# A nanobody on the helix and strand edge of an HPr protein

The nanobody covered a short helix, the neighbouring strands and a few loops of its target, an HPr family phosphocarrier protein from Domibacillus. The helix offered methionines and small residues, while the strands mixed hydrophobic side chains with charged ones. All structures and effects on binding described here were computed rather than measured, and may be mistaken.

Target sequence: MTMLQKQIVVGLDPGLESRAASHFVQKASSFSSDILLIKNEKKVAAKSIMGIMASAIRQGDNVTLITNGQDEEKAIHVLGGILTSGFDK

Starting nanobody: QVQLQESGGGLVQAGGSLRLSCAASGYTFSIYIMGWYRQAPGKEREFVAAINRDGTPAYADSVKGRFTISRDNAKNTVYLQMNSLKPEDTAVYYCAAERDGWKATTYWGQGTQVTVSS

Backbone model:
């Protein structure tokens, strides 16, 4: 499989909480690819609001973003950008 | 196969408290992320709270400081303590369970009505 993987230090302030988590999940859900975030060896489906909220991903955290599917390249670029720089990029 | 049964809903005055329970049946309760959602009439179901396998909680902004989620893995039960209730909290509350992985499969309870009168 040619799935894509990117190591990210979260720059999104303050991280994936509240409205930011909801917006991230909505964007992730727009892709057909499977999308996974890993923090401290715990896997979280990026399309799950419950999973993302419970992951407690905050600014400064180290996470691995993994995408697998037809639009995996666009998904990792867009979602990686959000995690690194926020939604206005 | 996970089955979820909510209880503890009812009618309460604004400022009051309720404790919701969700009893899970099926093996491996401890490997699930547990949570609560709610749906008010005419609105979409919205996230309320979740608790990770290790007990780490997360809350929607609208309930932070008022609601507390907890889990008892020995009893296969998740709780939602709701304090300082407001009329805006009126909704059907649903228990949810998800197992982490590439695709989150969510199991839902039947819901319990919470009504907060002013």
């Amino acid at each position: 499989m040619t799935m894509l993987q990117k190591q990210i230090v979260v720059g999104l302030d303050p991280g994936l909480e509240s409205r930011a988590a909801s917006h991230f999940v909505q964007k992730a859900s727009s892709f057909s690819s499977d999308i996974l975030l890993i923090k401290n060896e715990k896997k979280v489906a990026a399309k799950s609001i419950m999973g993302i909220m419970a992951s407690a991903i905050r600014q400064g955290d180290n996470v691995t973003l993994i995408t697998n599917g037809q639009d995996e390249e666009k998904a990792i670029h867009v979602l990686g950008g959000i995690l690194t720089s926020g939604f206005d990029k | 196969q996970v089955q979820l049964q909510e209880s503890g809903g009812g009618l309460v005055q604004a400022g009051g408290s309720l404790r919701l329970s969700c009893a899970a049946s099926g093996y491996t309760f401890s490997i699930y992320i547990m949570g609560w959602y709610r749906q008010a009439p005419g609105k979409e179901r919205e996230f309320v709270a979740a608790i990770n396998r290790d007990g780490t909680p997360a809350y929607a902004d609208s309930v932070k400081g008022r609601f507390t989620i907890s889990r008892d893995n020995a009893k296969n039960t998740v709780y939602l303590q709701m304090n300082s209730l407001k009329p805006e909290d009126t909704a059907v509350y649903y228990c949810a369970a998800e197992r982490d992985g590439w695709k989150a499969t969510t199991y839902w309870g039947q819901g319990t009505q919470v009504t907060v009168s002013s």

Residues are numbered sequentially along each chain, not by an antibody scheme. At the start, binder Ile33, Tyr37, Phe47, Ala50, Ala96 and Glu98 surrounded target Met50 on the helix. The binder's CDR2 loop lay by target Ala54 and Lys42, and Trp102 of its CDR3 loop reached across the strands. Each variant was made from, and compared with, the best design so far, called the parent sequence.

## CDR2 beside target Lys42 and Ala54

N52I/D54N was predicted to leave the stability of the complex about unchanged, and the parent sequence stayed. Binder Ile52 still touched target Ala54 but could not make the asparagine's hydrogen bond to its backbone. Binder Asn54 gave up the salt bridge to target Lys42, while binder Ala104 gained contact with target Lys47. Either the lost polar bonds contributed little, or other changes offset them.

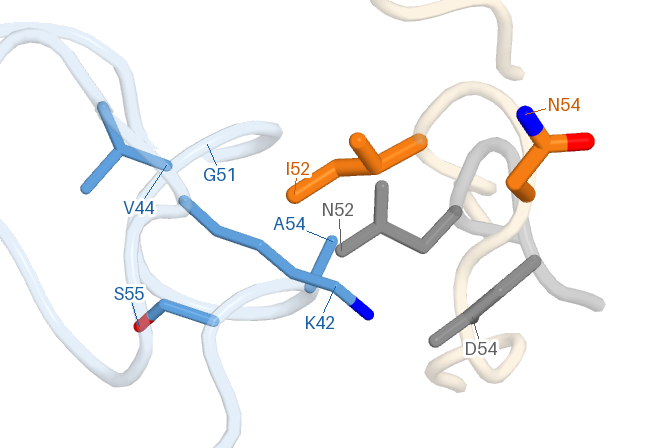
N52I/D54N near target Lys42, Val44, Gly51, Ala54 and Ser55, with old side chains in gray, new ones in orange and target residues in blue. Throughout, dashed lines are the polar contacts of just the one model drawn; the discussion ignores those that don't recur across predictions.

D54W was predicted to stabilize the complex and was carried forward. Binder Trp54 lay against target Lys42 in place of the salt bridge, and binder Ala58 picked up contact with target Ala54. Lysine has a long hydrocarbon stem beneath its charge, and covering it with a broad ring may be worth more than an ion pair that competes with water.

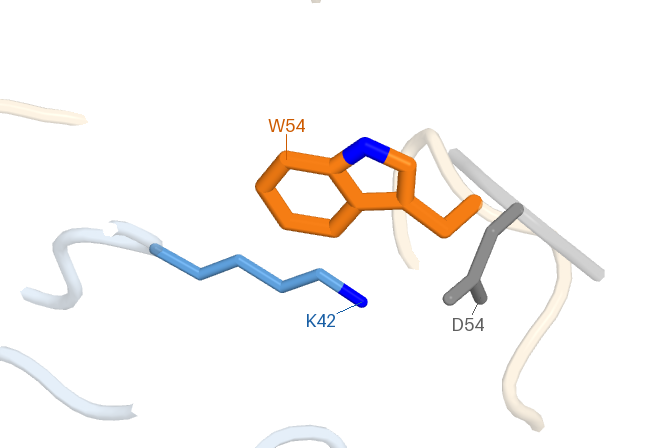
D54W beside target Lys42.

With F29Y/N52Y/A58G/A104V, the nanobody was more likely to bind, by the model, and this became the parent sequence. Binder Tyr52 rested on target Gly51 and Ala54, its hydrogen bond now going to the backbone of Gly51 instead of Ala54. Glycine leaves a helix backbone exposed, which plausibly gave the ring room to approach. Binder Val104 reached target Lys47 as well as Ser48, binder Gly58 largely withdrew from target Met53 and Ala54, and position 29 had no lasting contact either way. No single mutation could be credited from this variant.

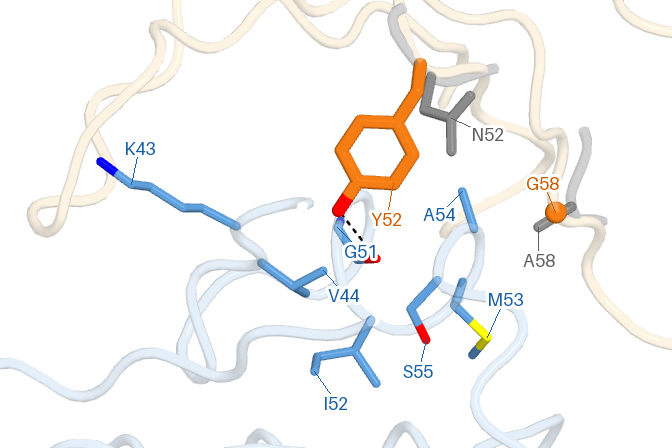
N52Y/A58G beside target Gly51, Met53 and Ala54.

## Around the helix at target Met50 and Gly51

I33L/G58T/A97G/G101Q was predicted to destabilize the complex greatly and was dropped. Binder Leu33 still met target Met50, Thr58 added contact with target Met53 and Ala54, and Gln101 only grazed the strands, as glycine had. Binder Gly97 lost a faint contact with target Met50, and Trp102 lost target Ile35. These modest changes do not explain so large a setback.

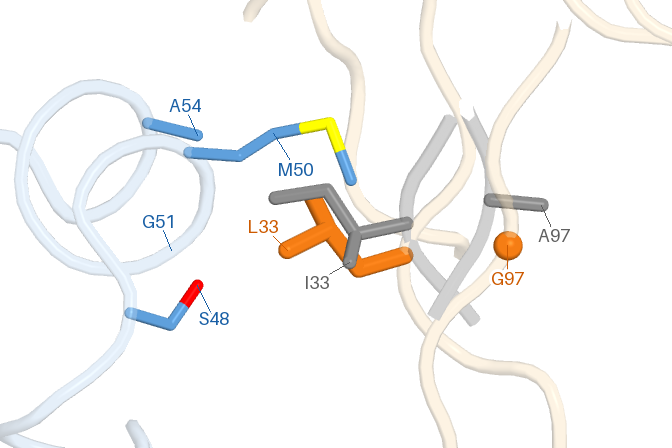
I33L/A97G around target Ser48, Met50, Gly51 and Ala54.

The variant Y32N/M34R/Y52R/E98Q was less likely to bind, by the model, and was not kept. Binder Asn32 and Arg52 lost the tyrosines' hydrogen bonds to the backbones of target Lys43 and Gly51, respectively. Arg52 now leaned on target Lys42, which binder Trp54 no longer covered. Positions 34 and 98 kept their contacts. New contacts, including a backbone hydrogen bond from binder Gly101 to target Ala45, apparently did not make up for the losses.

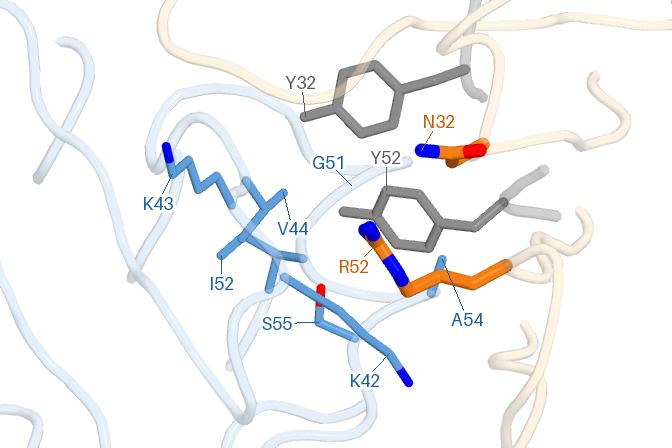
Y32N/Y52R near target Lys42, Lys43, Gly51 and Ala54.

I33F/G58R made binding far less likely, by the model, and was discarded. The nanobody could not be placed reliably, so its new contacts are unknown. In the parent sequence, binder Ile33 touched target Met50 and Gly58 sat near target Met53 and Ala54, so either larger side chain might have crowded the helix.

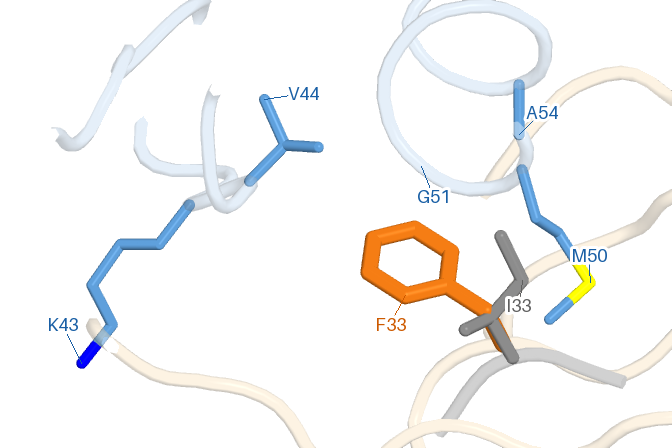
I33F beside target Val44, Met50 and Gly51.

On its own, Y52W was predicted to destabilize the complex, so tyrosine stayed. Binder Trp52 kept the contacts with target Gly51 and Ala54, reached target Val44, and added a hydrogen bond to the Ala54 backbone. The contacts therefore do not explain the result. The larger ring may have fitted with some strain, and extra contacts alone are a poor guide to a better design.

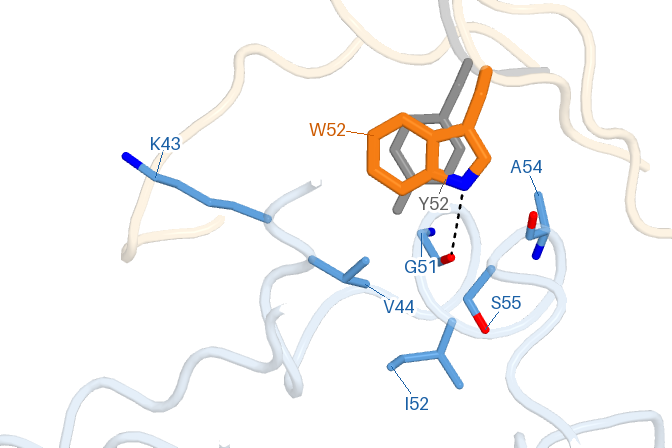
Y52W against target Val44, Gly51 and Ala54.

## CDR3 and the surface from the strands to target Ser48

For M34F/W54V/E98L/W102T, the prediction was a much less stable complex, and the parent sequence stood. Binder Trp102 had spanned target Met3, Asp34, Ile35, Leu36, Ile66 and Asn68, whereas threonine reached only Leu36. Binder Leu98 could not hydrogen-bond to target Ser48, Val54 scarcely reached target Lys42, and Phe34 remained marginal. Binder Phe47 also lost target Met50, and Tyr52 shifted its packing toward target Lys42 and Ser55. Uncovering the strands probably mattered, though that cost cannot be separated from the others.

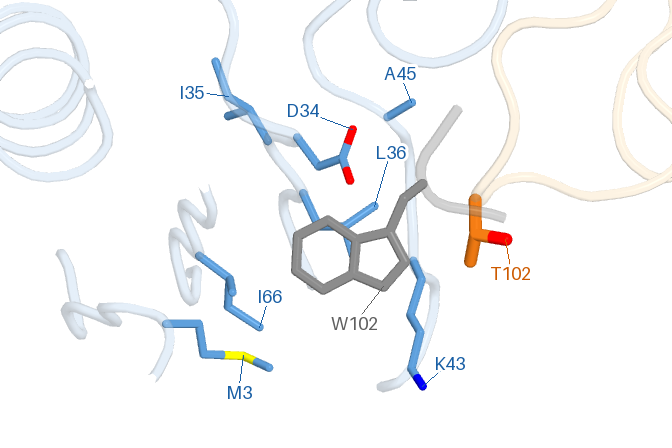
W102T over target Met3, Asp34, Ile35, Leu36 and Ile66.

G35S/Y52F/T56A/V104N left the nanobody much less likely to bind, by the model, and was set aside. No dependable bound arrangement emerged. Binder Phe52 lacked the hydroxyl suited to bonding with the backbone of target Gly51, and Ser35 added a polar group close to target Met50. Both are plausible causes, but the mutations at binder positions 56 and 104 may have contributed.

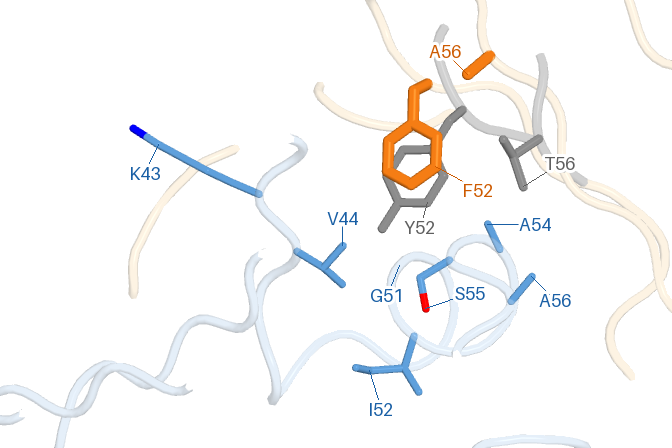
Y52F/T56A near target Gly51, Ala54, Ser55 and Ala56.

M34Y/W54E/E98Q/V104H was predicted to destabilize the complex strongly and went no further. Binder Glu54 formed a salt bridge with target Lys42, which also gained a hydrogen bond to binder Thr56. Binder His104 kept target Lys47 but lost Ser48, while positions 34 and 98 held their contacts. The result fits a preference for a ring over a charge at binder position 54, although the contacts hardly account for its size.

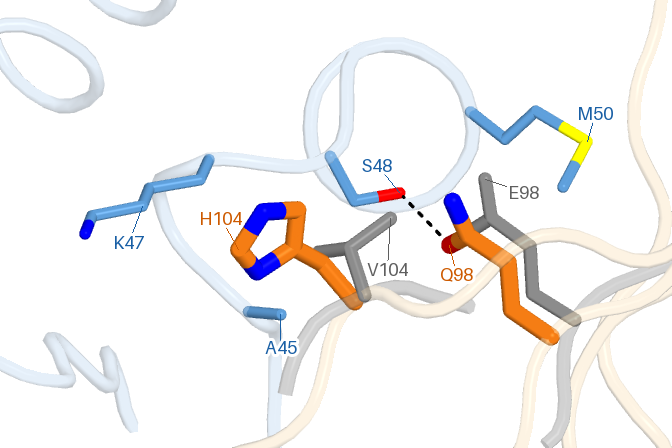
E98Q/V104H near target Ala45, Lys47, Ser48 and Met50.

With Y32S/G35R/E98L/G101S, binding was far less likely, by the model, and the parent sequence was retained. The modelled complex was too uncertain to read. The mutations removed the binder side chains that had hydrogen-bonded to the backbone of target Lys43 and to Ser48. They also put a long, charged arginine at binder position 35, where there may be little room beside target Met50.

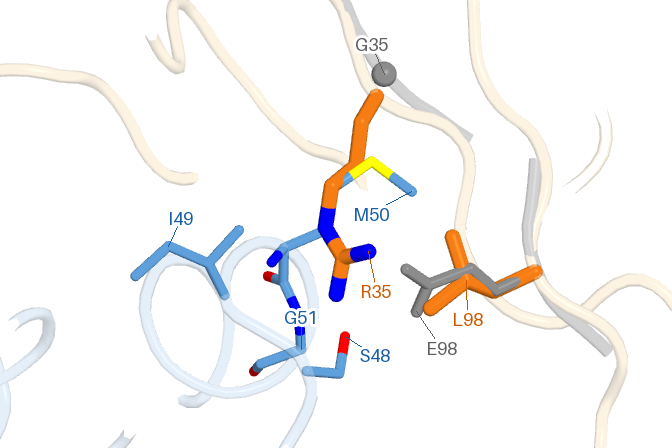
G35R/E98L laid onto the parent's pose, beside target Ser48, Ile49, Met50 and Gly51.

## The helix end and the rim at target Lys47

T56Q/P57T was predicted to stabilize the complex, and both mutations joined the parent sequence. Binder Thr56 had only brushed the target, but Gln56 hydrogen-bonded to the backbones of target Ala54 and Ser55. Carbonyls at the end of a helix often lack partners, and the longer glutamine could plausibly supply one. Binder Thr57 stayed peripheral, and Tyr32 settled against target Lys43. Removing the proline may also have helped the loop adjust, so the gain belongs to the pair.

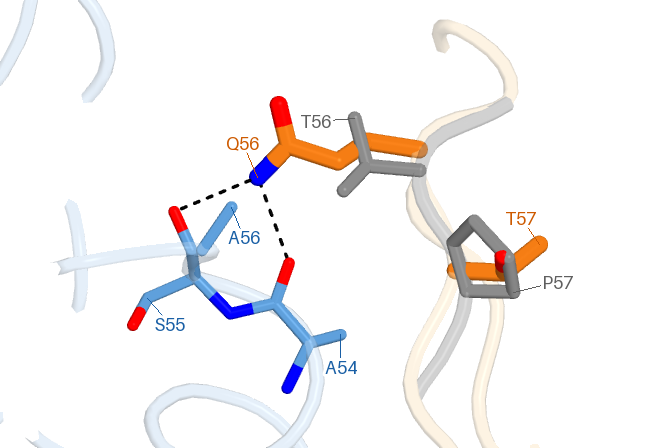
T56Q/P57T beside target Ala54, Ser55 and Ala56.

The variant Y32A/T57I/G58Y/A97V was much less likely to bind, by the model, and was dropped. It had no well-defined position on the target. Alanine at binder position 32 removed the side chain that had engaged target Lys43, and Tyr58 and Val97 added bulk near the helix. Lost contact and crowding are both possible explanations.

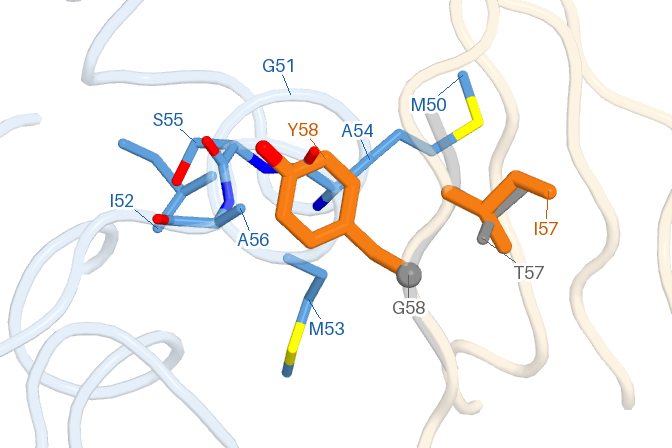
T57I/G58Y laid onto the parent's pose, along target Met50 to Ala56.

V104A had essentially no predicted effect on stability, and valine remained in the parent sequence. Binder Ala104 touched target Lys47 and Ser48 just as valine had. This reversal suggests that the earlier gain from F29Y/N52Y/A58G/A104V came mainly from among the other three mutations.

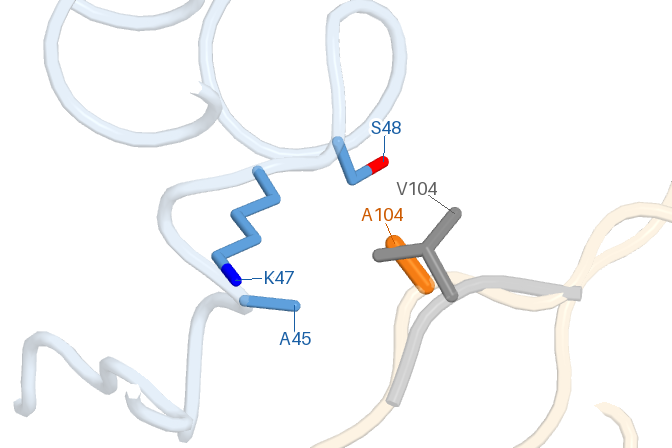
V104A near target Ala45, Lys47 and Ser48.

T57L/G58M/G101A/K103R sharply lowered the modelled likelihood of binding and was not adopted. No trustworthy structure was available to explain it. Binder Lys103 had paired with target Asp34, and arginine at least preserved the charge. Every variant with a residue larger than alanine at binder position 58 had fared very poorly, suggesting limited room by target Met53 and Ala54, though each carried other mutations.

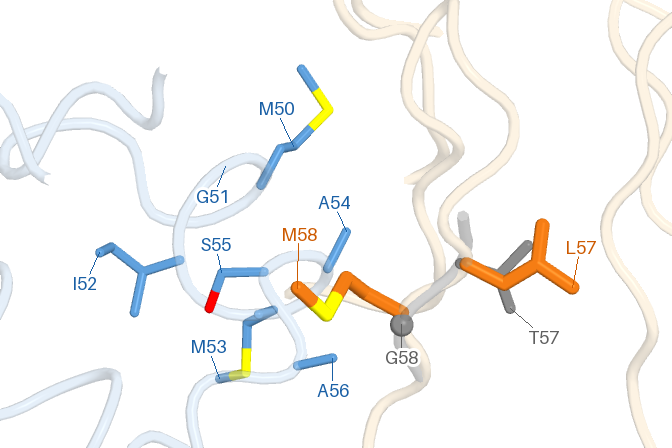
T57L/G58M laid onto the parent's pose, near target Met53, Ala54 and Ala56.

## The charged strand edge and the adjoining helix

Y52N/D100G/K103R/V104P was predicted to destabilize the complex, leaving the parent sequence in place. Binder Gly100 lost the aspartate's salt bridge to target Lys43, and Tyr32 let go of that lysine too. Binder Asn52 left target Gly51 and bonded to the Ala54 backbone, while Gln56 lost its own bond there. Binder Arg103 kept the salt bridge to target Asp34, and Pro104 touched target Ala45 instead of Lys47 and Ser48. Losses at both the strand and the helix may have contributed.

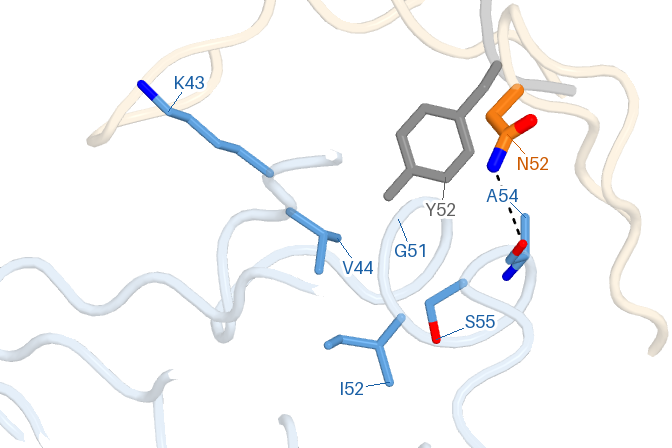
Y52N near target Gly51, Ala54 and Ser55.

With W54A/D100I, the nanobody was less likely to bind, by the model, and neither mutation was kept. Neither new side chain held on to the target, so the ring on target Lys42 and the salt bridge to Lys43 were both gone. Binder Tyr32 again lost target Lys43. This pair of lysines appeared worth engaging, although the share of each is unknown.

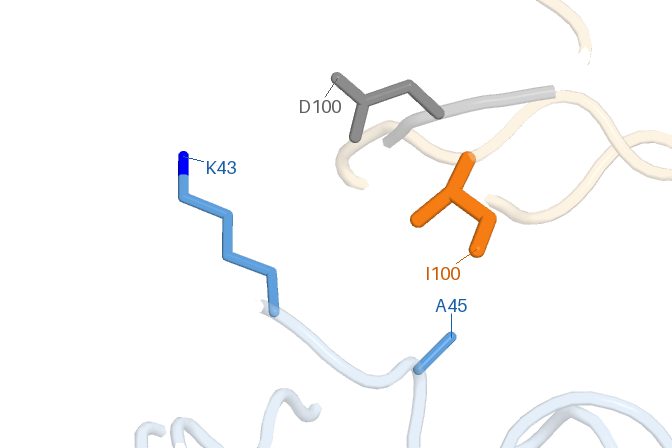
D100I near target Lys43 and Ala45.

W54D/V104P gave a complex predicted to be less stable and was set aside. Binder Asp54 restored the original salt bridge to target Lys42, and Pro104 traded target Lys47 for Ala45. Binder Tyr32 and Asp100, though unchanged, both lost target Lys43. This agreed with the earlier advantage of tryptophan over aspartate, but proline may also have reshaped CDR3.

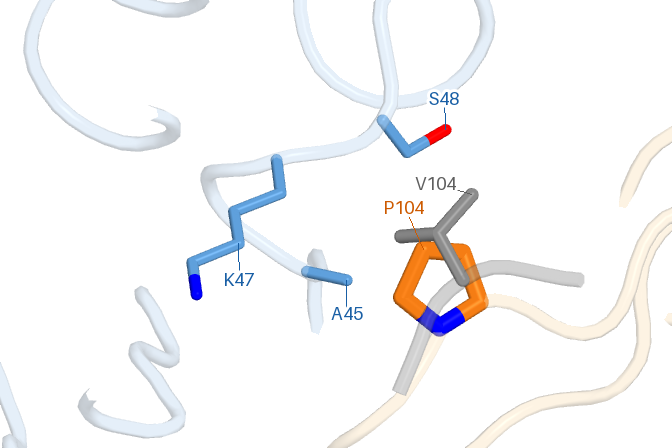
V104P beside target Ala45, Lys47 and Ser48.

A50R made the nanobody far less likely to bind, by the model, and was rejected. Binder Ala50 had lined the pocket around target Met50, and with arginine there no convincing placement was found. This mutation alone was responsible, most likely because a long, charged side chain intruded on the hydrophobic space the methionine needed.

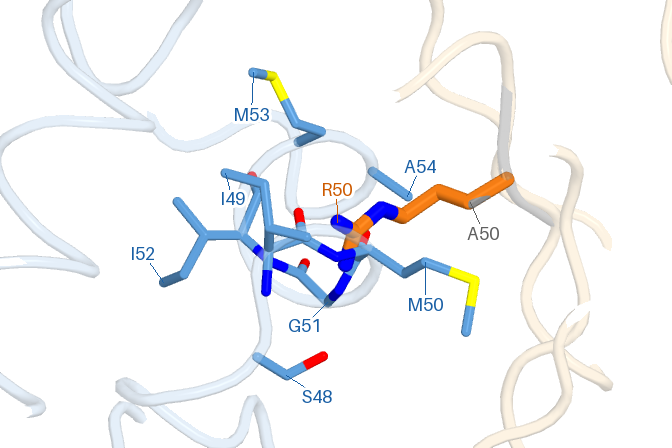
A50R laid onto the parent's pose, against target Ile49, Met50 and Met53.

## The whole interface

The best design overall carried F29Y/N52Y/D54W/T56Q/P57T/A58G/A104V. By the model, it was far more likely to bind than the starting nanobody, and its interface was predicted with confidence.

Final sequence: QVQLQESGGGLVQAGGSLRLSCAASGYTYSIYIMGWYRQAPGKEREFVAAIYRWGQTGYADSVKGRFTISRDNAKNTVYLQMNSLKPEDTAVYYCAAERDGWKVTTYWGQGTQVTVSS

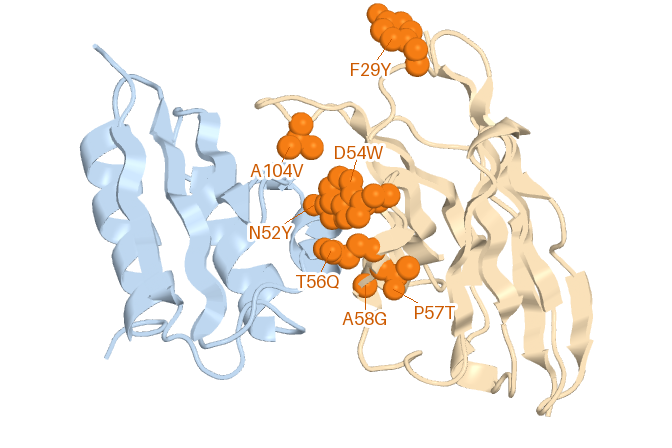
The whole final complex, with the target in pale blue, the binder in pale orange and side chains that differ from the start as orange spheres.

The predictions favor a largely hydrophobic pocket for target Met50, built from binder Ile33, Tyr37, Phe47, Ala50 and Ala96, with Glu98 bonding to target Ser48 at its edge. Along the helix, they favor tyrosine at binder position 52 and glutamine at 56, introduced alongside Thr57, to reach exposed target backbone. On the strands, they favor tryptophans at binder positions 54 and 102, covering target Lys42 and the patch around Leu36, though only the first was tested alone. Polar partners complete the modelled rim: binder Tyr32 and Asp100 for target Lys43, Lys103 for target Asp34, and Asp61 and Lys64 for target Ser18 and Glu17. Alanine and valine serve about equally at binder position 104.

The predictions most directly disfavor arginine at binder position 50, tryptophan at 52 and aspartate in place of tryptophan at 54. Less certainly, because the mutations came in groups, they argue against enlarging binder Gly35, going beyond alanine at 58, placing proline at 104, or removing the side chains that hold target Lys43.